User: The target is the CXXX repeat peptide modification system protein from Eubacteriales.

Target sequence: MMNHIKVGKVTVAEKNFMLPIYNRRASLEELILTVSEKVHPDLYGKINNDLASTRIEYDNWWQKMQQKYSWKVNQNGYWIMDFNTCEVMLNEECEQANV

Starting antibody Fv, numbered sequentially along each chain: VH: QVQLVQSGGGVVQPRRSLRLSCAASGFTFSDYEMHWVRQAPGKGLEWVAVISDKIKLKYYADSVKGRFTVSRDNSKNTLYLQMNSLRAEDTSVYYCARGSGGGGGGPPPMSFFGTWGQGTLVTVSS VL: QPVLTQPPSASGSPGQRVTISCSGSSSDIGTNFINWYQQLPGTAPKLLIYSNNNRASGVPDRFSGSKSGTSASLAISGLQSEDEAVYYCAAPLLSITDAWVFGGGTKLTVL

Structure prediction before any mutation:
């Protein structure tokens, strides 16, 4: 079970920078599932290379946000951004039985 | 309690095959990238392979590419490493490790191996 | 082949401060996310520092990480006998998504 904790927000400009990167990553991840590496090795390779470079842009943006805002982190969780509100949530595993 | 419990190691002859398992508990397995890291006796850590969360993309170190296959069964919360054409230099303790989470959102760029299995010794010996 | 370079060994007496360096040998290594791991004898590695300077849960504040340019450093102040271990840095490989490279490890001896 996941807890959602609001940790902060980004600016609209920061969200607008990430939105195309996020959409490109999501599209490439869906696309590559439809292509057989055995049947179409060149197309698969091109999609895979694009995905790798897009993941680098994605990770670099999150690193910049971490450096700028220093939001709460959890080793057993991850951040999600709401692109409508620019809010950033920490999703973490619920540990109700461990109190 | 995030936990990774490994099994499947042993002593095998060169050119034979072995499959390692890593059973996960205490977290949403399908949300996380999973990795294999190995350590030859008396040596340092060597990254071996990664399998992405839900899309099952796979990447390998050059030293094992073409011989090893990483896979996962998200319904059983289990990570696998199929090792074929084993060589003496593959002798190592093999660790599974949890990588980044990020399902439909994005993990922060805090990719790290925060949870490790206990390690499984594989010895390739004639 | 991409390499993270660490000194093979380091030493210090109890109470002293020791630093361990880590530098990339190639532009293919993303030094923006240096992690540090401690491996005590006979055990699995344990995360110490993630994203250059964030301590993992349960790690004493006498462990600290820093990064300057393409070099990273792990500092251990107030050195204790239980700190005797091998310390590894790790960084992402920029040419392959989600792949990582480890440094060669630094064996810390507490005198």
């Amino acid at each position: 079970m996941m807890n959602h904790i609001k940790v902060g927000k980004v600016t609209v400009a920061e969200k607008n920078f990430m939105l195309p990167i996020y959409n490109r990553r999501a599209s490439l991840e869906e696309l590559i599932l439809t292509v057989s590496e055995k049947v179409h090795p060149d197309l698969y390779g091109k999609i895979n290379n694009d995905l790798a470079s897009t993941r680098i842009e994605y990770d670099n943006w999150w690193q910049k946000m971490q450096q700028k805002y220093s939001w709460k982190v959890n080793q057993n969780g991850y951040w999600i951004m709401d692109f409508n509100t620019c809010e950033v949530m920490l999703n973490e595993e619920c540990e109700q039985a461990n109190v | 309690q995030v936990q990774l419990v490994q099994s499947g190691g042993g002593v095998v002859q060169p050119r034979r095959s072995l499959r390692l398992s890593c059973a996960a508990s205490g977290f949403t397995f399908s949300d996380y990238e999973m990795h294999w890291v190995r350590q030859a006796p008396g040596k340092g850590l060597e990254w071996v392979a990664v399998i992405s969360d839900k899309i099952k993309l796979k990447y390998y170190a050059d030293s094992v590419k073409g011989r090893f296959t990483v896979s996962r069964d998200n319904s059983k919360n289990t990570l696998y490493l199929q090792m074929n054409s084993l060589r003496a230099e593959d002798t190592s303790v093999y660790y599974c490790a949890r990588g980044s989470g990020g399902g439909g959102g994005g993990p922060p760029p805090m990719s790290f191996f925060g949870t490790w299995g206990q390690g499984t010794l594989v010895t390739v010996s004639s | 082949q991409p390499v993270l370079t660490q000194p093979p060994s380091a030493s210090g007496s109890p109470g002293q401060r020791v630093t361990i360096s880590c530098s990339g040998s190639s532009s293919d290594i993303g030094t923006n996310f240096i992690n540090w791991y401690q491996q005590l004898p006979g055990t699995a590695p344990k995360l110490l520092i993630y994203s250059n300077n964030n301590r993992a849960s349960g790690v004493p504040d006498r462990f600290s990480g820093s990064k300057s340019g393409t070099s990273a450093s792990l500092a251990i102040s107030g050195l204790q006998s239980e700190d005797e271990a091998v310390y590894y840095c790790a960084a992402p490989l920029l040419s392959i998504t989600d792949a990582w490279v480890f440094g060669g490890g630094t064996k810390l001896t507490v005198l």

Model: Every structure and outcome here is predicted, and nothing is measured.

User: Round 1 tries light S51I and S57F. S51 hydrogen-bonds to target Q66, and the S57 backbone to Q75. What happens?

Model: The ranking holds level, so the starting design remains the incumbent. In a shifted pose, I51 rests against target V73, while F57 keeps the Q75 bond, which needs only backbone.

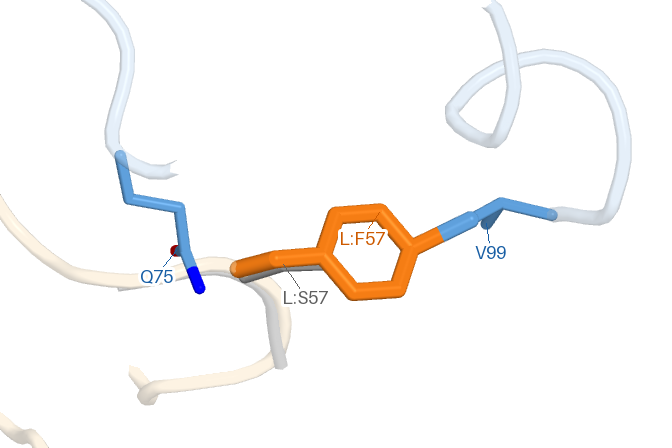
Light S57F near target Q75 and V99, with the old side chain gray, the new one orange and target residues blue. Dashes in these pictures mark polar contacts in a single prediction; some don't hold up in repeat predictions, and the text doesn't count them.

User: Round 2 is heavy R98G and G106L. R98 hydrogen-bonds to target Q75 and N76, and G106 grazes Y58.

Model: This ranks worse and is dropped. L106 meets target W62, but G98 holds nothing. Losing arginine's hydrogen bonds may outweigh the added packing.

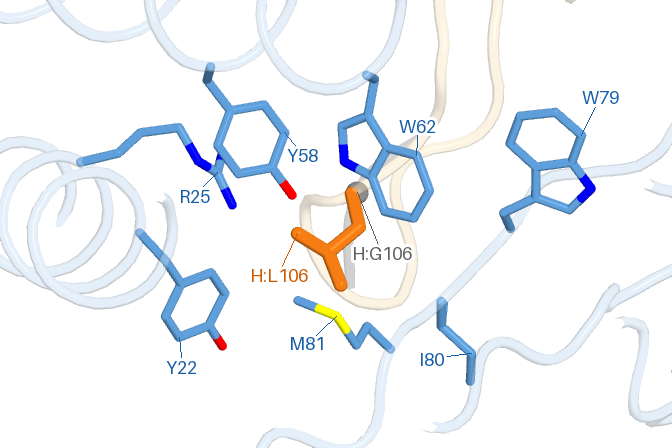
Heavy G106L among target residues including Y58, W62 and W79.

User: Round 3 combines heavy D31S and K54R with light T97P and D98G. D31 hydrogen-bonds to target Y78, and K54 has no stable partner. T97 brushes target R55, with which D98 forms a salt bridge.

Model: The design is superior by the score and becomes the incumbent. S31 and G98 give up the old bonds, but the pose moves, R54 pairs with target E29, and P97 lies against A52, R55 and I56. Heavy Y59 also reaches target A52. Proline's compact ring plausibly suits this helical surface, though the four substitutions share the credit.

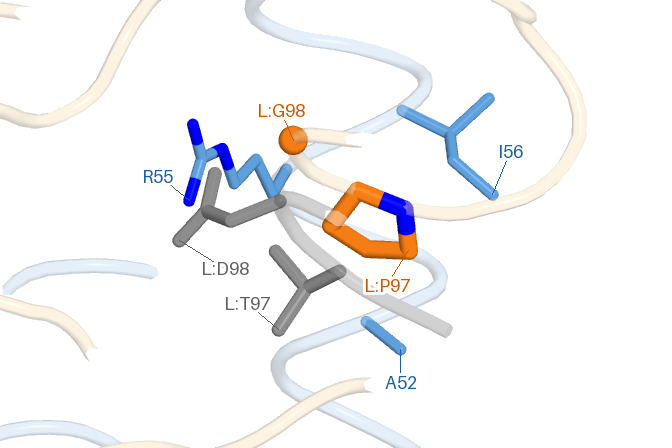
Light T97P and D98G beside target A52, R55 and I56.

User: Round 4 brings heavy Y32R and light P97L. Y32 now bonds to and leans on target E93, and P97 covers that helical patch.

Model: The modelled interaction gets much weaker, and both are discarded. R32 bonds to target E93 and the N76 backbone, but L97 retains only R55, and heavy Y59 leaves A52 as the pose shifts. Proline's shape or rigidity may be what is missing.

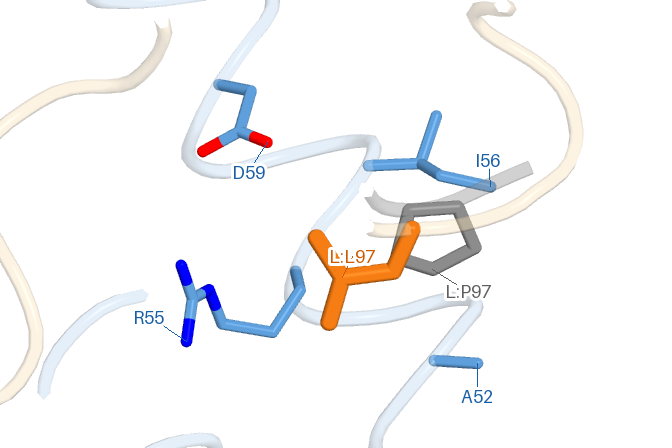
Light P97L with target A52, R55, I56 and D59.

User: What about heavy G101P and P109R in round 5? G101 skims target Y78, while P109 sits against Q66, V73 and W79.

Model: It is a tie, and the incumbent stays. P101 contacts target N76 and Y78, and R109 trades its old partners for a salt bridge with D59. Gains and losses may cancel.

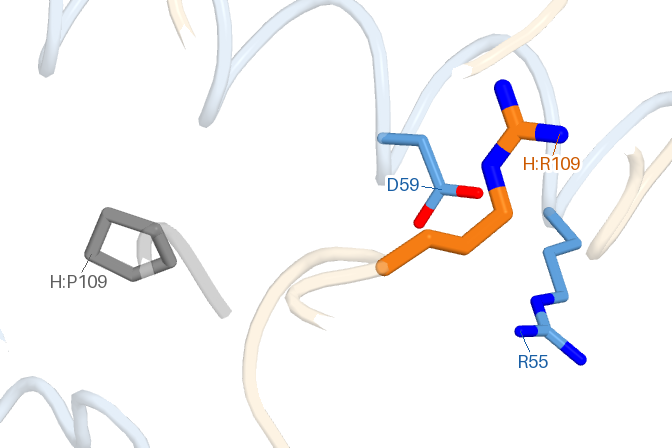
Heavy P109R with target R55 and D59.

User: Round 6 has heavy I55T with light F33W, S51T and L94F. I55 contacts target E29 and L33, F33 contacts Q63 and Q66, and L94 contacts Q63. S51 is now unengaged.

Model: The ranking hardly moves, so none is kept. T55 retains its partners and T51 grazes target Q66, while W33 adds W62 and F94 adds D59. Larger aromatics seem tolerated along this helix, without evident benefit.

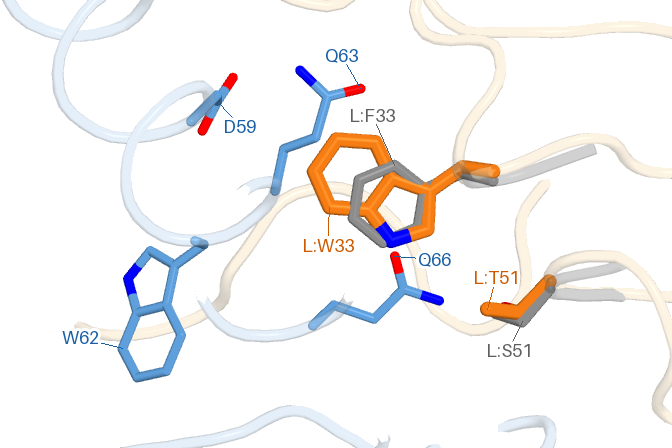
Light F33W and S51T near target D59, W62, Q63 and Q66.

User: Round 7 tries heavy R98K, G101A and G104H, plus light S51M. R98 now pairs with target E95, G101 skims Y78, the G104 backbone bonds to R25, and S51 is free.

Model: It scores level with the incumbent, which stands. K98 loses the salt bridge, A101 touches target Y78, the H104 backbone bonds to Y58 instead, and M51 reaches Q66 and V73. The E95 pairing appears dispensable or compensated.

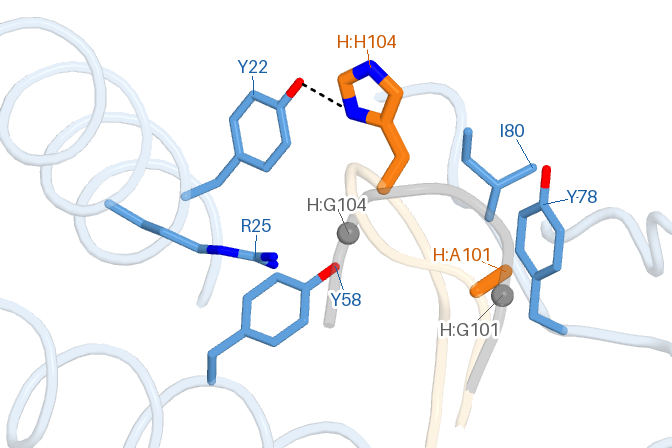
Heavy G104H and G101A near target R25, Y58 and Y78.

User: Round 8 is light N32D and F33H. N32 hydrogen-bonds to target Q66 and Q67, and F33 lies on Q63 and Q66.

Model: The pair scores below the incumbent and is set aside. The pose changes, leaving both residues only brushing target Q63. These glutamines probably favor a neutral amide and a larger, less polar ring.

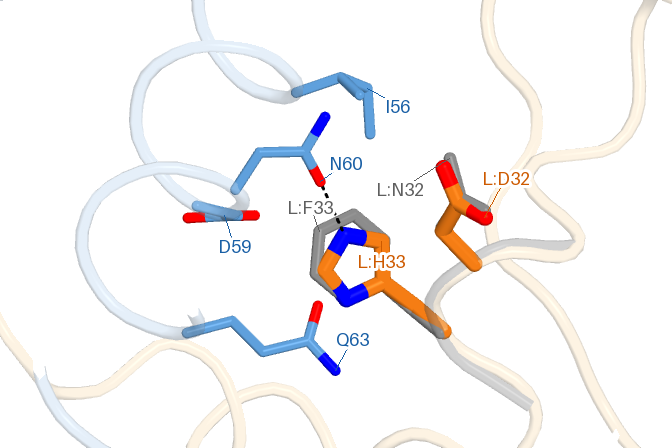
Light F33H and N32D near target D59, N60 and Q63.

User: In round 9, heavy Y59V comes with G104A. Y59 rests on target A52, and G104 has its backbone bond to R25.

Model: This ranks far lower and goes no further. V59 loses contact and A104 scarcely reaches target R25. The pose shifts, separating heavy E33, I55 and L57 from target R55, E29 and L51. Valine may be too short to support this edge, although G104A could contribute.

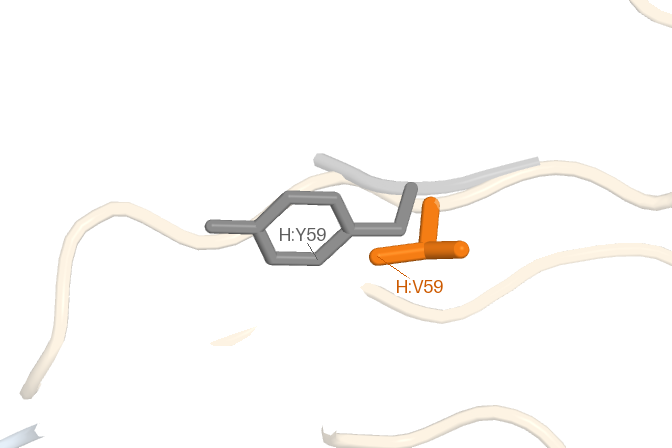
Heavy Y59V, with no target residue close enough to draw.

User: Round 10 tests heavy P107G and light P92Q. P107 just grazes target W62, and P92 has no lasting contact.

Model: The modelled interaction gets stronger, making this the incumbent. G107 forms a backbone-to-backbone hydrogen bond with target W79, and Q92 bonds to Q63. Heavy P108 also settles on target W62. Glycine's flexibility may let CDR-H3 meet the W79 strand, while glutamine supplies a matching amide, but neither is tested alone.

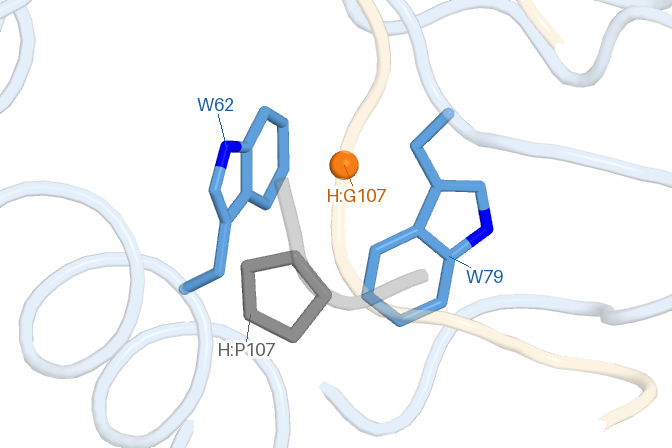
Heavy P107G with target W62 and W79.

User: Round 11 is heavy Y59E and S111Y. Y59 now bonds to target N48 as well as touching A52, and S111 bonds to the Q75 backbone.

Model: The result is greatly inferior by the score and is rejected. Neither new residue holds the target, and heavy E33 and L57 again lose their partners in a shifted pose. Two large drops without Y59 suggest its ring matters, though bulk at 111 may also hurt.

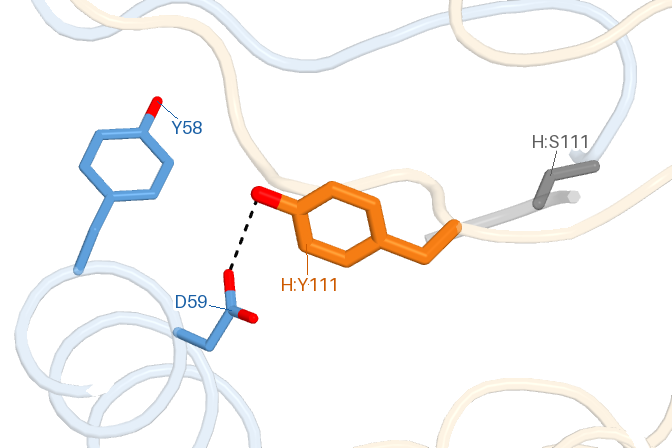
Heavy S111Y with target Y58 and D59.

User: Round 12 pairs heavy S31K with light Y50V. S31 is unengaged, while Y50 lies along target V73, N74 and Q75, bonding to the Q75 backbone.

Model: The two designs rank about equally, so the incumbent remains. K31 forms a salt bridge with target E93, perhaps compensating for V50 reaching only Q75.

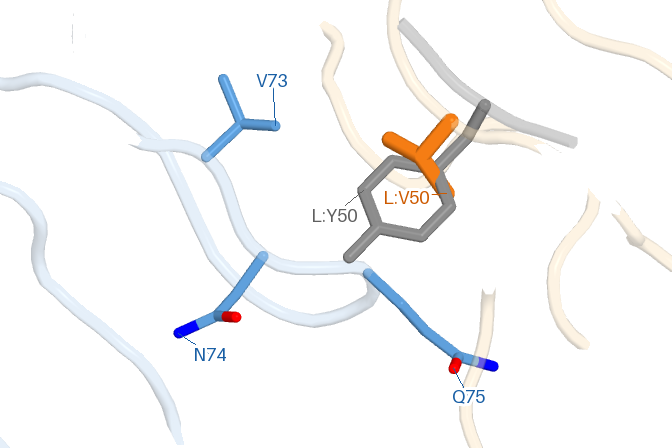
Light Y50V beside target V73, N74 and Q75.

User: Round 13 tries heavy P108D with light F33S, Y50A and G98D. P108 contacts target W62 and W79, F33 contacts Q66, Y50 spans V73 to Q75, and G98 brushes R55.

Model: It ranks lower, and all four are dropped. In a changed pose, D108 sits against target V73, Y78 and W79 and bonds to N74. S33 makes a backbone bond to Q63, and A50 loses contact. D98 regains target R55 but approaches the like-charged D59. Repulsion and the loss of three rings are plausible costs.

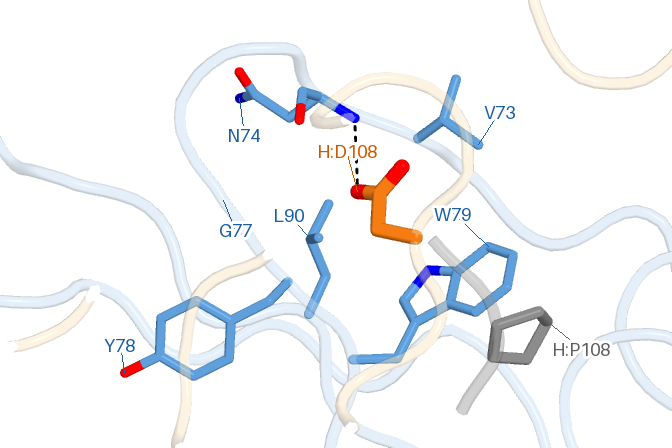
Heavy P108D among target residues including V73, N74, Y78 and W79.

User: Round 14 is heavy Y32L and M110P. Y32 hydrogen-bonds to target E93, and M110 nestles among V73, G77, Y78, W79 and L90.

Model: This scores above the incumbent and replaces it. Neither new residue keeps a stable target contact, though the heavy G103 backbone gains a bond to target R25. The contacts do not readily explain the result; proline might favor a useful CDR-H3 shape.

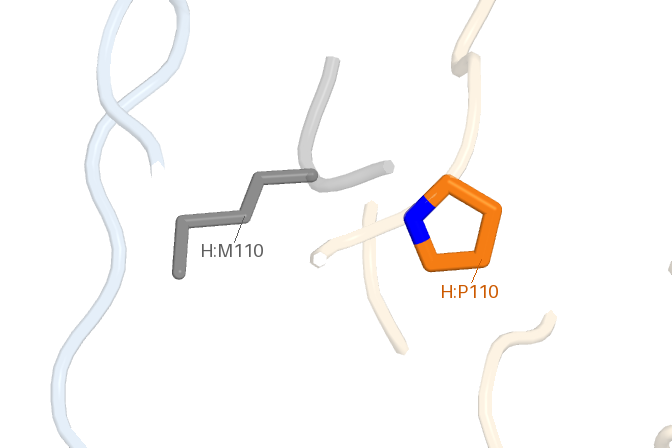
Heavy M110P, with no target residue near enough to show.

User: Round 15 combines heavy G104L and G107D with light G30S and S95R. The G104 and G30 backbones bond to target R25 and Q63, respectively. G107 now skims Y58, and S95 skims I56.

Model: The design ranks far worse, leaving the incumbent in place. D107 pairs with target R25, S30 bonds to Q63, and R95 still only skims I56. L104 disengages, and heavy G103 and light N32 lose backbone bonds. The loops may be distorted, but round 7 tolerates H104, so bulk there is not a sufficient explanation.

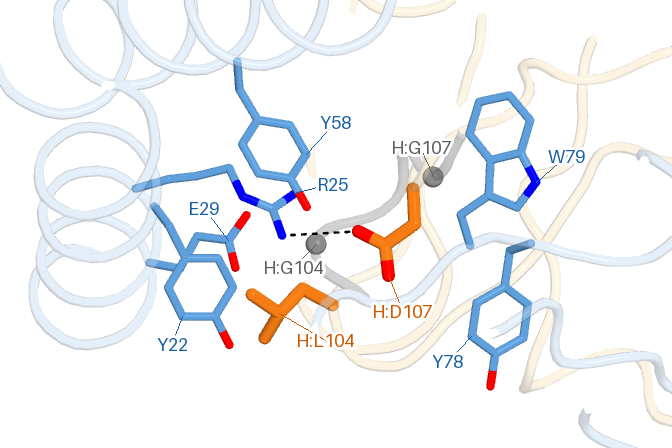
Heavy G107D and G104L near target R25, Y58 and W79.

User: Which design is best overall, and what does this target want?

Model: The round 14 design ranks far above the start, with a confidently predicted interface. It carries heavy D31S, Y32L, K54R, P107G and M110P, and light P92Q, T97P and D98G.

Final sequence: VH: QVQLVQSGGGVVQPRRSLRLSCAASGFTFSSLEMHWVRQAPGKGLEWVAVISDRIKLKYYADSVKGRFTVSRDNSKNTLYLQMNSLRAEDTSVYYCARGSGGGGGGGPPPSFFGTWGQGTLVTVSS VL: QPVLTQPPSASGSPGQRVTISCSGSSSDIGTNFINWYQQLPGTAPKLLIYSNNNRASGVPDRFSGSKSGTSASLAISGLQSEDEAVYYCAAQLLSIPGAWVFGGGTKLTVL

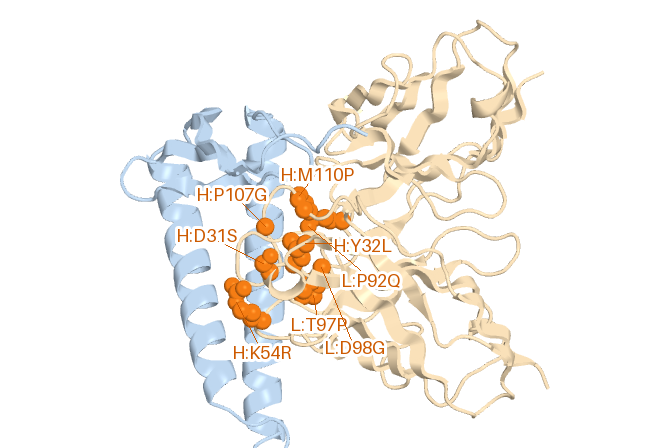
The final complex, with the target pale blue, the binder pale orange and side chains that differ from the start as orange spheres.

Because substitutions come in groups, individual preferences are inferences. The predictions favor tyrosine at heavy 59 against target N48 and A52, proline at light 97 against A52, R55 and I56, and acidic heavy E33 paired with R55. Target Q63, Q66 and Q67 suit the neutral amides of light N32 and Q92, beside a large aromatic at light 33.

In CDR-H3, the predictions favor heavy G103 and G104 offering backbone to target R25, flexible G107, and P108 and P109 against the W62, V73 and W79 patch, followed by P110. Heavy R98 bonds to target N76, while heavy F112 and light Y50 cover Q75, although valine is tolerated at light 50.

The predictions discourage replacing heavy Y59 or light P97, shrinking light F33, and putting acids at light 32 or 98 or heavy 107 or 108. A new salt bridge does not reliably raise the ranking, especially when existing packing is lost.